# Nanobody mutations at the terminal helices of prefoldin subunit 1

The nanobody covers helical stretches at both ends of its target, along with the short C-terminal tail, a surface that mixes aliphatic and polar side chains. The target is probable prefoldin subunit 1 from Schizosaccharomyces, possibly one domain of it. All structures and binding effects described here are computational predictions, not measurements.

Target sequence: MQNLASQIQEKAVDSQQQLRTIMVQIAAKERALKISELAKKELEDVGEDKAVYTSLGKMFMKSDLASVRTHLDAEMASLREDIEALQKKQTYHETTASNAEQHLQKIKESIS

Starting nanobody: EVQLVESGGGLVQAGGSLRLSCVASGIPVSEMIAAWYRQPPGNERDWVATILEDLVLYADSVKGRFTVSRDNAKNTLYLQMNSLEPEDTATYYCWDLLRNIWGQGTLVTVSS

The two are predicted to dock like this:
Amino acid sequence: MQNLASQIQEKAVDSQQQLRTIMVQIAAKERALKISELAKKELEDVGEDKAVYTSLGKMFMKSDLASVRTHLDAEMASLREDIEALQKKQTYHETTASNAEQHLQKIKESIS
Amino acid sequence: EVQLVESGGGLVQAGGSLRLSCVASGIPVSEMIAAWYRQPPGNERDWVATILEDLVLYADSVKGRFTVSRDNAKNTLYLQMNSLEPEDTATYYCWDLLRNIWGQGTLVTVSS
């Protein structure tokens, strides 16, 4: 095996490994995003009920709920940014792995 | 943004020499796994040579006649073509393997 060809093969393998890691990271962040979305929906429902339940502490409870909603919105925005960045890395590694494999085939066809 | 621009093509007599240039922008040429490909008129692109760091591999059809080199200060990849044959007539492209970036090509015509 040519030394240059084996280094290209290593790049293909490395990119394939990166893809596996990135796919796991995306799935985890998508799950966290889904949980945050559901939590936000539950707080909207509970917020109206909480205002009824805690009329004596109503302002304090609404302030707490508003703070939690703000944190959830920020967390969801951060998760969406992370997923977008990971998807760009995913595309890069898919391209690199595919190019490396195709190029190795072309080399094998063109050398004795 | 990565761009590759080939130049140096033209008309040359059989047995002659030409030096092609590929100027890279947006990435140091030293960080590329770079290749030269050529597309003869009416045919598919064929692999010519690949360079990775100090390692170079050539297709059997050009071995001994073509030399790939880099000039990191000018961020340029070169293809020195000697003992040209009419069968070397093609549009020559440089390629960044990791990013799948191609130049627009430079035409080499070798007359008998």
């Amino acid at each position: 095996m040519q030394n240059l060809a084996s280094q290209i093969q290593e790049k293909a393998v490395d990119s394939q490994q990166q893809l596996r890691t990135i796919m796991v990271q995306i799935a985890a962040k998508e799950r966290a995003l889904k949980i945050s979305e559901l939590a936000k929906k539950e707080l909207e429902d509970v917020g109206e009920d909480k205002a009824v339940y805690t009329s004596l502490g109503k302002m304090f409870m609404k302030s707490d709920l508003a703070s939690v909603r703000t944190h959830l919105d920020a967390e969801m925005a951060s998760l969406r940014e992370d997923i977008e960045a990971l998807q760009k890395k995913q595309t890069y590694h898919e391209t690199t792995a595919s190019n490396a494999e195709q190029h190795l085939q072309k080399i094998k066809e063109s050398i004795s | 943004e990565v761009q590759l621009v080939e130049s140096g093509g033209g008309l040359v007599q059989a047995g002659g020499s030409l030096r092609l240039s590929c100027v890279a922008s947006g990435i140091p040429v030293s960080e590329m796994i770079a290749a030269w490909y050529r597309q003869p008129p009416g045919n598919e692109r064929d692999w010519v040579a690949t360079i990775l760091e100090d390692l170079v591999l050539y297709a059997d059809s050009v071995k001994g006649r073509f030399t790939v080199s880099r000039d990191n200060a000018k961020n340029t990849l070169y293809l020195q073509m000697n003992s040209l044959e009419p069968e070397d007539t093609a549009t020559y492209y440089c390629w960044d393997l990791l990013r799948n970036i191609w130049g627009q090509g430079t035409l080499v015509t070798v007359s008998s």

Numbering is sequential along each chain and follows no antibody scheme. In the starting model, the nanobody's CDR1 and CDR2 meet the target's N-terminal helix, and CDR3 spans both helices. CDR2 and framework residues Tyr37, Trp47 and Asp60 cover the target from His103 to its end. Each mutant is compared with the parent, the best design so far.

## 1. I33W/Y58S

Predicted binding improves with I33W/Y58S. In CDR1, Ile33 lies against target Ile8 and Lys11, and the larger tryptophan also reaches Gln7. CDR2 position 58 only grazes target Ile111 as either residue. Elsewhere, binder Leu52 and Leu55 gain contact with target Ile8 and Gln7, respectively, and binder Arg45 gains a backbone hydrogen bond to target Lys106. Fuller coverage of the N-terminal helix may explain the gain. This mutant becomes the parent.

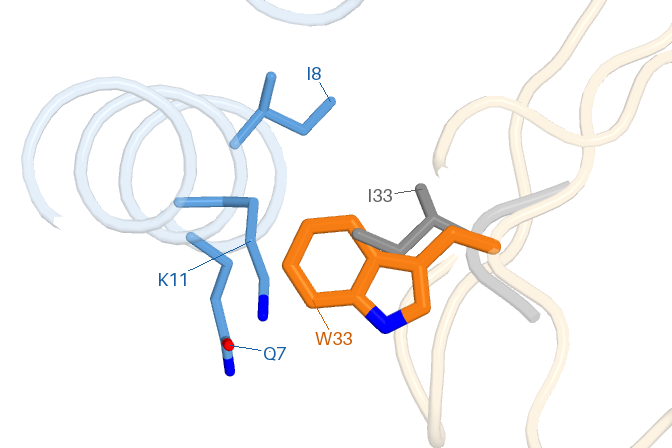
I33W beside target Gln7, Ile8 and Lys11, with the old side chain gray, the new one orange and target residues blue. Only one of the repeated predictions is pictured each time, with dashes for its possible hydrogen bonds; the text counts only contacts that most of the models share.

## 2. L57Y/L97I

L57Y/L97I ranks far worse, and its placement on the target is uncertain. CDR2 Leu57 bridges target Leu4 and Ile111, while CDR3 Leu97 rests against target Asn99, Ala100 and His103. A bulky phenol or a β-branched side chain may fit these sites poorly.

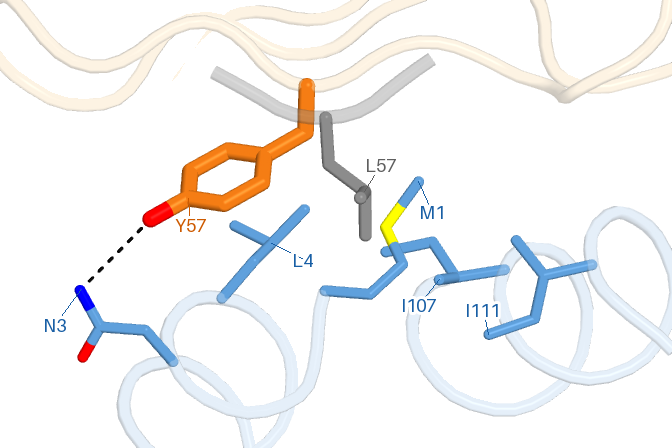
L57Y with target Met1, Asn3, Leu4, Ile107 and Ile111.

## 3. T50Y/L55Y/W95Q/L97H

T50Y/L55Y/W95Q/L97H is predicted to be strongly deleterious, with no reliable binding mode. In the parent, CDR2 Thr50 hydrogen-bonds to target His103, which CDR3 Trp95 and Leu97 also contact, and CDR2 Leu55 covers target Asn3, Leu4 and Gln7. Remodeling so much around the histidine could be the cause.

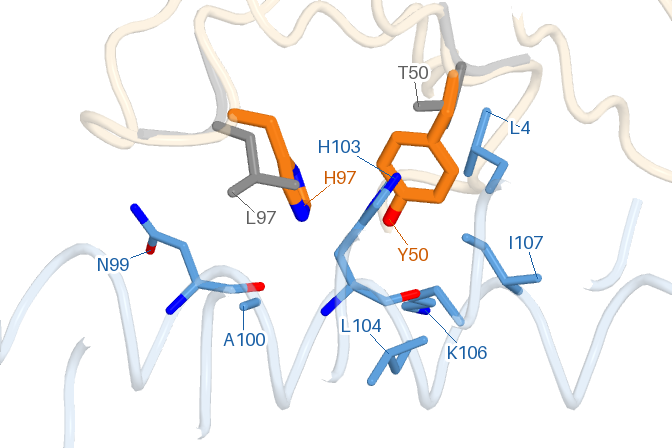
L97H and T50Y, overlaid on the parent pose, near target Leu4, Asn99, Ala100 and His103.

## 4. L52M/R99A

L52M/R99A is expected to be a much weaker binder, and its orientation is unresolved. CDR2 Leu52 sits against target Leu4, Gln7 and Ile8, whereas CDR3 Arg99 only skims target Tyr92, Thr95 and Asn99. Methionine remains hydrophobic and the arginine contributes little contact, so the size of the loss is unexplained.

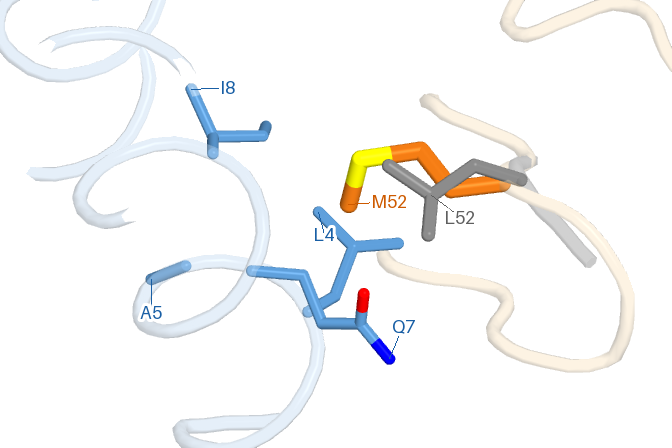
L52M, overlaid on the parent pose, with target Leu4, Ala5, Gln7 and Ile8.

## 5. A59Y/L97N/L98R/N100D

A59Y/L97N/L98R/N100D is computed to be highly unfavorable and yields no dependable complex. In CDR3, asparagine makes the Leu97 site polar, and arginine replaces a leucine touching target Lys11, risking charge repulsion. Binder Asn100, which contacts target Asn99, becomes acidic, and CDR2 Ala59, at the fringe near target Ser110, becomes bulky. These effects cannot be separated.

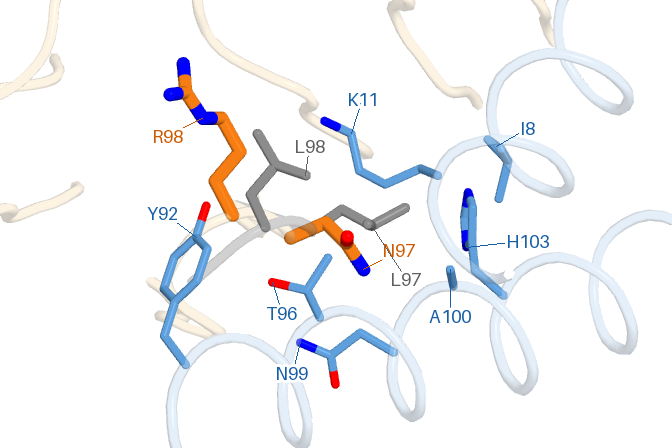
L97N and L98R, overlaid on the parent pose, near target Lys11, Thr96, Asn99 and His103.

## 6. L52D/L57Y/S58R/A59E

Predicted binding falls sharply with L52D/L57Y/S58R/A59E, and the pose is poorly defined. CDR2 loses two leucines that touch target Leu4 and gains charges at the peripheral positions 58 and 59. Aspartate beside target Leu4 and Ile8 may be costly to desolvate.

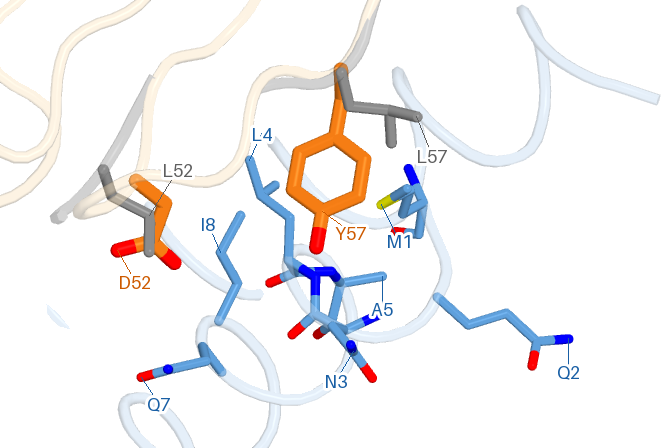
L57Y and L52D, overlaid on the parent pose, near target Asn3, Leu4, Gln7 and Ile8.

## 7. W33E/W95Y

W33E/W95Y ranks much worse and cannot be positioned with confidence. Glutamate at binder position 33 could pair with target Lys11 but offers little nonpolar surface to Ile8. Tyrosine at binder position 95 remains aromatic, yet may cover target Asn99 and His103 less fully than tryptophan.

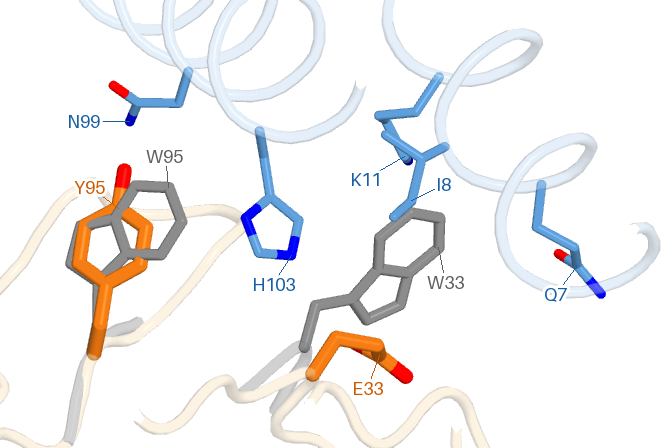
W33E and W95Y, overlaid on the parent pose, with target Gln7, Ile8, Lys11, Asn99 and His103.

## 8. L98D/N100Q

For L98D/N100Q, the predicted effect is severely deleterious, leaving the interface uncertain. Binder Leu98 touches target Lys11 and hydrogen-bonds through its backbone to target Thr96. The short aspartate may give up that side-chain contact without forming a useful salt bridge, while glutamine lengthens the binder residue facing target Asn99.

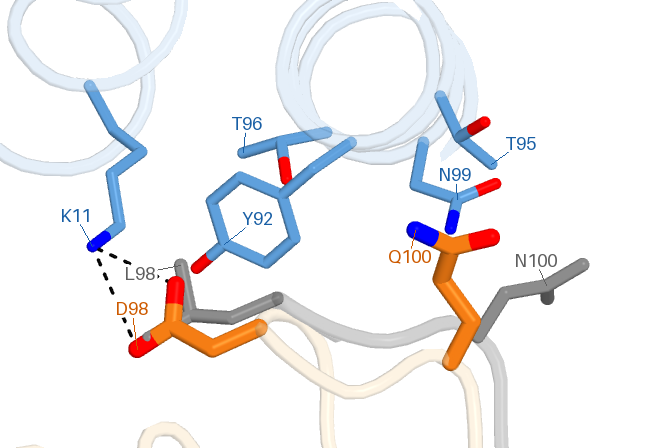
L98D and N100Q with target Lys11, Tyr92, Thr95, Thr96 and Asn99.

## 9. L55S/V56T/L57Q/L97F

L55S/V56T/L57Q/L97F is expected to be a weaker binder. In CDR2, Ser55 trades the leucine's nonpolar contacts for a hydrogen bond to target Gln7, and position 56 stays marginal. Gln57 retains target Ile111 but loses Leu4. In CDR3, Phe97 keeps target His103 and the backbone bond to Asn99 and reaches Ile8, but no longer fits against Asn99 and Ala100. Thinner coverage of target Leu4 and Ala100 plausibly contributes.

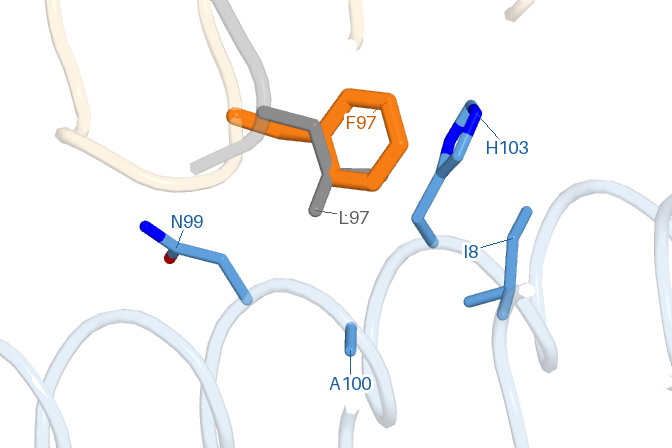
L97F with target Ile8, Asn99, Ala100 and His103.

## 10. L55F/L98F

L55F/L98F is computed to be very unfavorable, without a trustworthy pose. Binder Leu55 and Leu98 lie near polar target groups, including Asn3 and Gln7 for the former and Lys11 and Thr96 for the latter. Phenylalanine adds bulk but no hydrogen-bonding group, which may suit neither site.

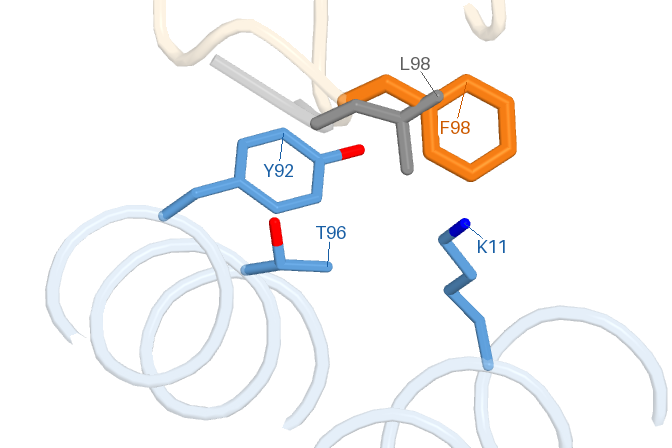
L98F with target Lys11, Tyr92 and Thr96.

## 11. T50I/R99K

With T50I/R99K, predicted binding is greatly reduced and the arrangement is unclear. Isoleucine could still meet target Leu4, but it lacks the hydroxyl with which binder Thr50 bonds to target His103. That loss is the likelier cause, since R99K preserves the charge at a marginal CDR3 position.

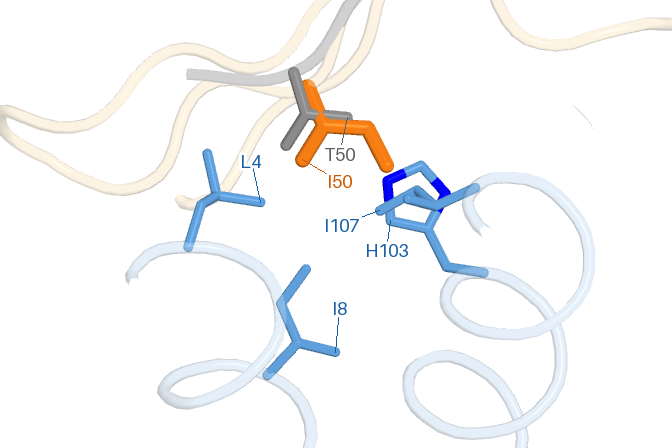
T50I, overlaid on the parent pose, with target Leu4, Ile8, His103 and Ile107.

## 12. W95T/L98H

W95T/L98H ranks far below the parent, and no clear pose emerges. Threonine is probably too small to replace binder Trp95 over target Asn99 and His103. Histidine brings a polar ring to the CDR3 position next to target Lys11 and Thr96.

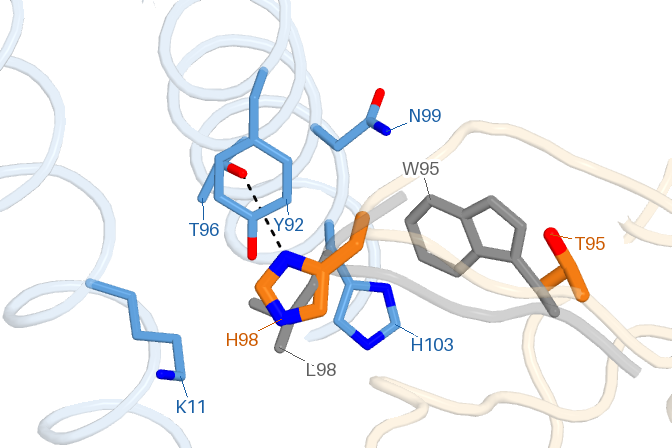
L98H and W95T with target Lys11, Tyr92, Thr96, Asn99 and His103.

## 13. W33I/L52N/V56T/L98H

W33I/L52N/V56T/L98H is predicted to be beneficial. Binder His98 loses the leucine's contact with target Lys11, but lies against Tyr92 and hydrogen-bonds to both Tyr92 and Thr96. Binder Asn52 exchanges nonpolar contacts for a hydrogen bond to target Gln7, which the restored Ile33 no longer reaches. Binder Thr56 remains peripheral, Leu97 gains contact with target Thr96, and Arg45 loses its bond to target Lys106.

The new polar pairings may outweigh the lost contacts. Because L98H is tolerated here, W95T is the more probable liability in mutant 12. All four mutations are carried into the new parent.

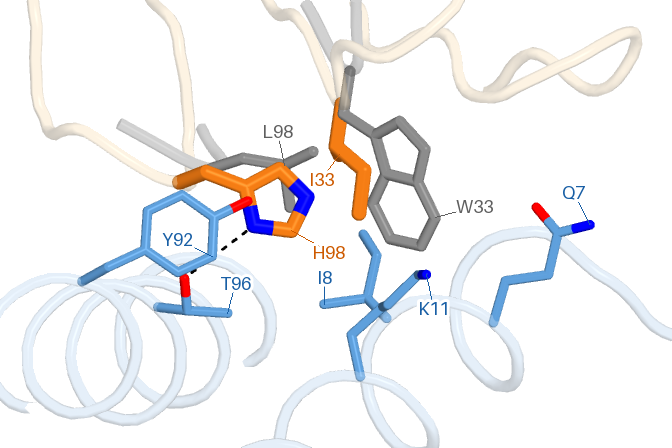
L98H and W33I with target Gln7, Ile8, Lys11, Tyr92 and Thr96.

## 14. T50I/A59L/L97Y/N100R

T50I/A59L/L97Y/N100R is expected to be a far weaker binder, with no convincing placement. The hydroxyl of binder Thr50 is again removed, and tyrosine may crowd the site that Leu97 fills against target Thr96, Asn99, Ala100 and His103. Larger side chains also enter near target Ser110 and Asn99, from binder positions 59 and 100.

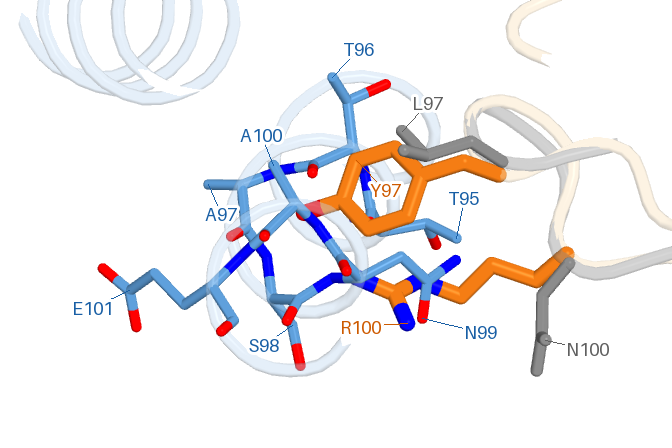
L97Y and N100R, overlaid on the parent pose, along target Thr95 to Glu101.

## 15. T50G/I51T/N52K/S58P

The computed effect of T50G/I51T/N52K/S58P is strongly unfavorable, and the binding geometry is uncertain. These CDR2 mutations replace Thr50 and Asn52, the hydrogen-bond partners of target His103 and Gln7. Binder positions 51 and 58 make little contact, although glycine and proline could also disturb the local backbone.

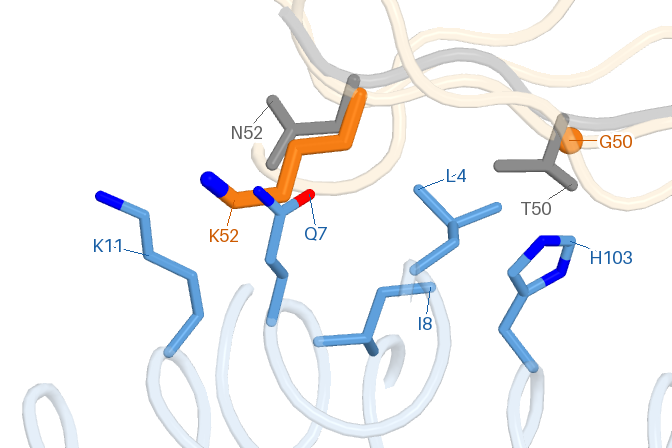
T50G and N52K, overlaid on the parent pose, with target Leu4, Gln7, Ile8, Lys11 and His103.

## 16. V29I/M32I/L55S/N100D

V29I/M32I/L55S/N100D ranks better. Binder Ser55 hydrogen-bonds to target Asn3 and Gln7 while keeping the leucine's contact with Leu4. CDR1 positions 29 and 32 have no persistent target contact before or after, and CDR3 Asp100 only brushes target Thr95 and Asn99, loosening the asparagine's contact. Binder Trp47 gains contact with target Lys106, and His98 with target Lys11.

Serine seems well matched to the target's amides, but its effect is not isolated. It also appears in the lower-ranked mutant 9, where binder Leu57 and Leu97 are replaced. All four mutations are retained.

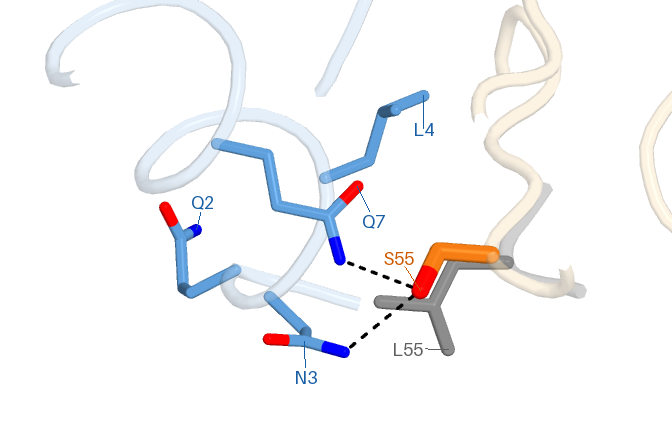
L55S with target Gln2, Asn3, Leu4 and Gln7.

## Final design and target preferences

Mutant 16 is the best design overall. It ranks far better than the start, with a confidently predicted interface, and carries V29I/M32I/L52N/L55S/V56T/Y58S/L98H/N100D.

Final nanobody: EVQLVESGGGLVQAGGSLRLSCVASGIPISEIIAAWYRQPPGNERDWVATINEDSTLSADSVKGRFTVSRDNAKNTLYLQMNSLEPEDTATYYCWDLHRDIWGQGTLVTVSS

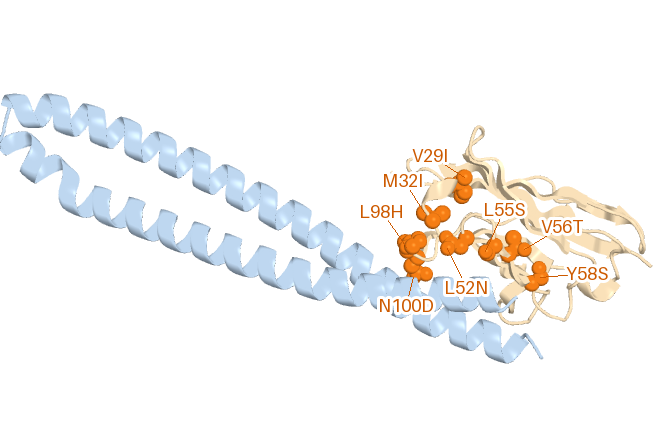
The final complex, with the target pale blue, the nanobody pale orange and side chains that differ from the start as orange spheres.

The predictions favor keeping the binder residues around target His103: Thr50 as a small hydrogen-bond partner, Trp95 as a broad aromatic surface and Leu97 as an aliphatic fit. Leu57 covers target Leu4 and Ile107, and a hydrophobic residue at position 33 covers Ile8 and Lys11. Framework Tyr37, Trp47 and Asp60 hold the target from His103 to Ser112, though they are never varied.

At the edges, the predictions favor neutral hydrogen-bonding side chains: binder Asn52 and Ser55 toward target Gln7 and Asn3, and His98 toward Tyr92 and Thr96. They argue against replacing binder positions 50, 57, 95 or 97, adding aromatic bulk at 55, or placing charge at 33, 52 or 98. Every mutant combines several mutations, so these position-level preferences remain inferences.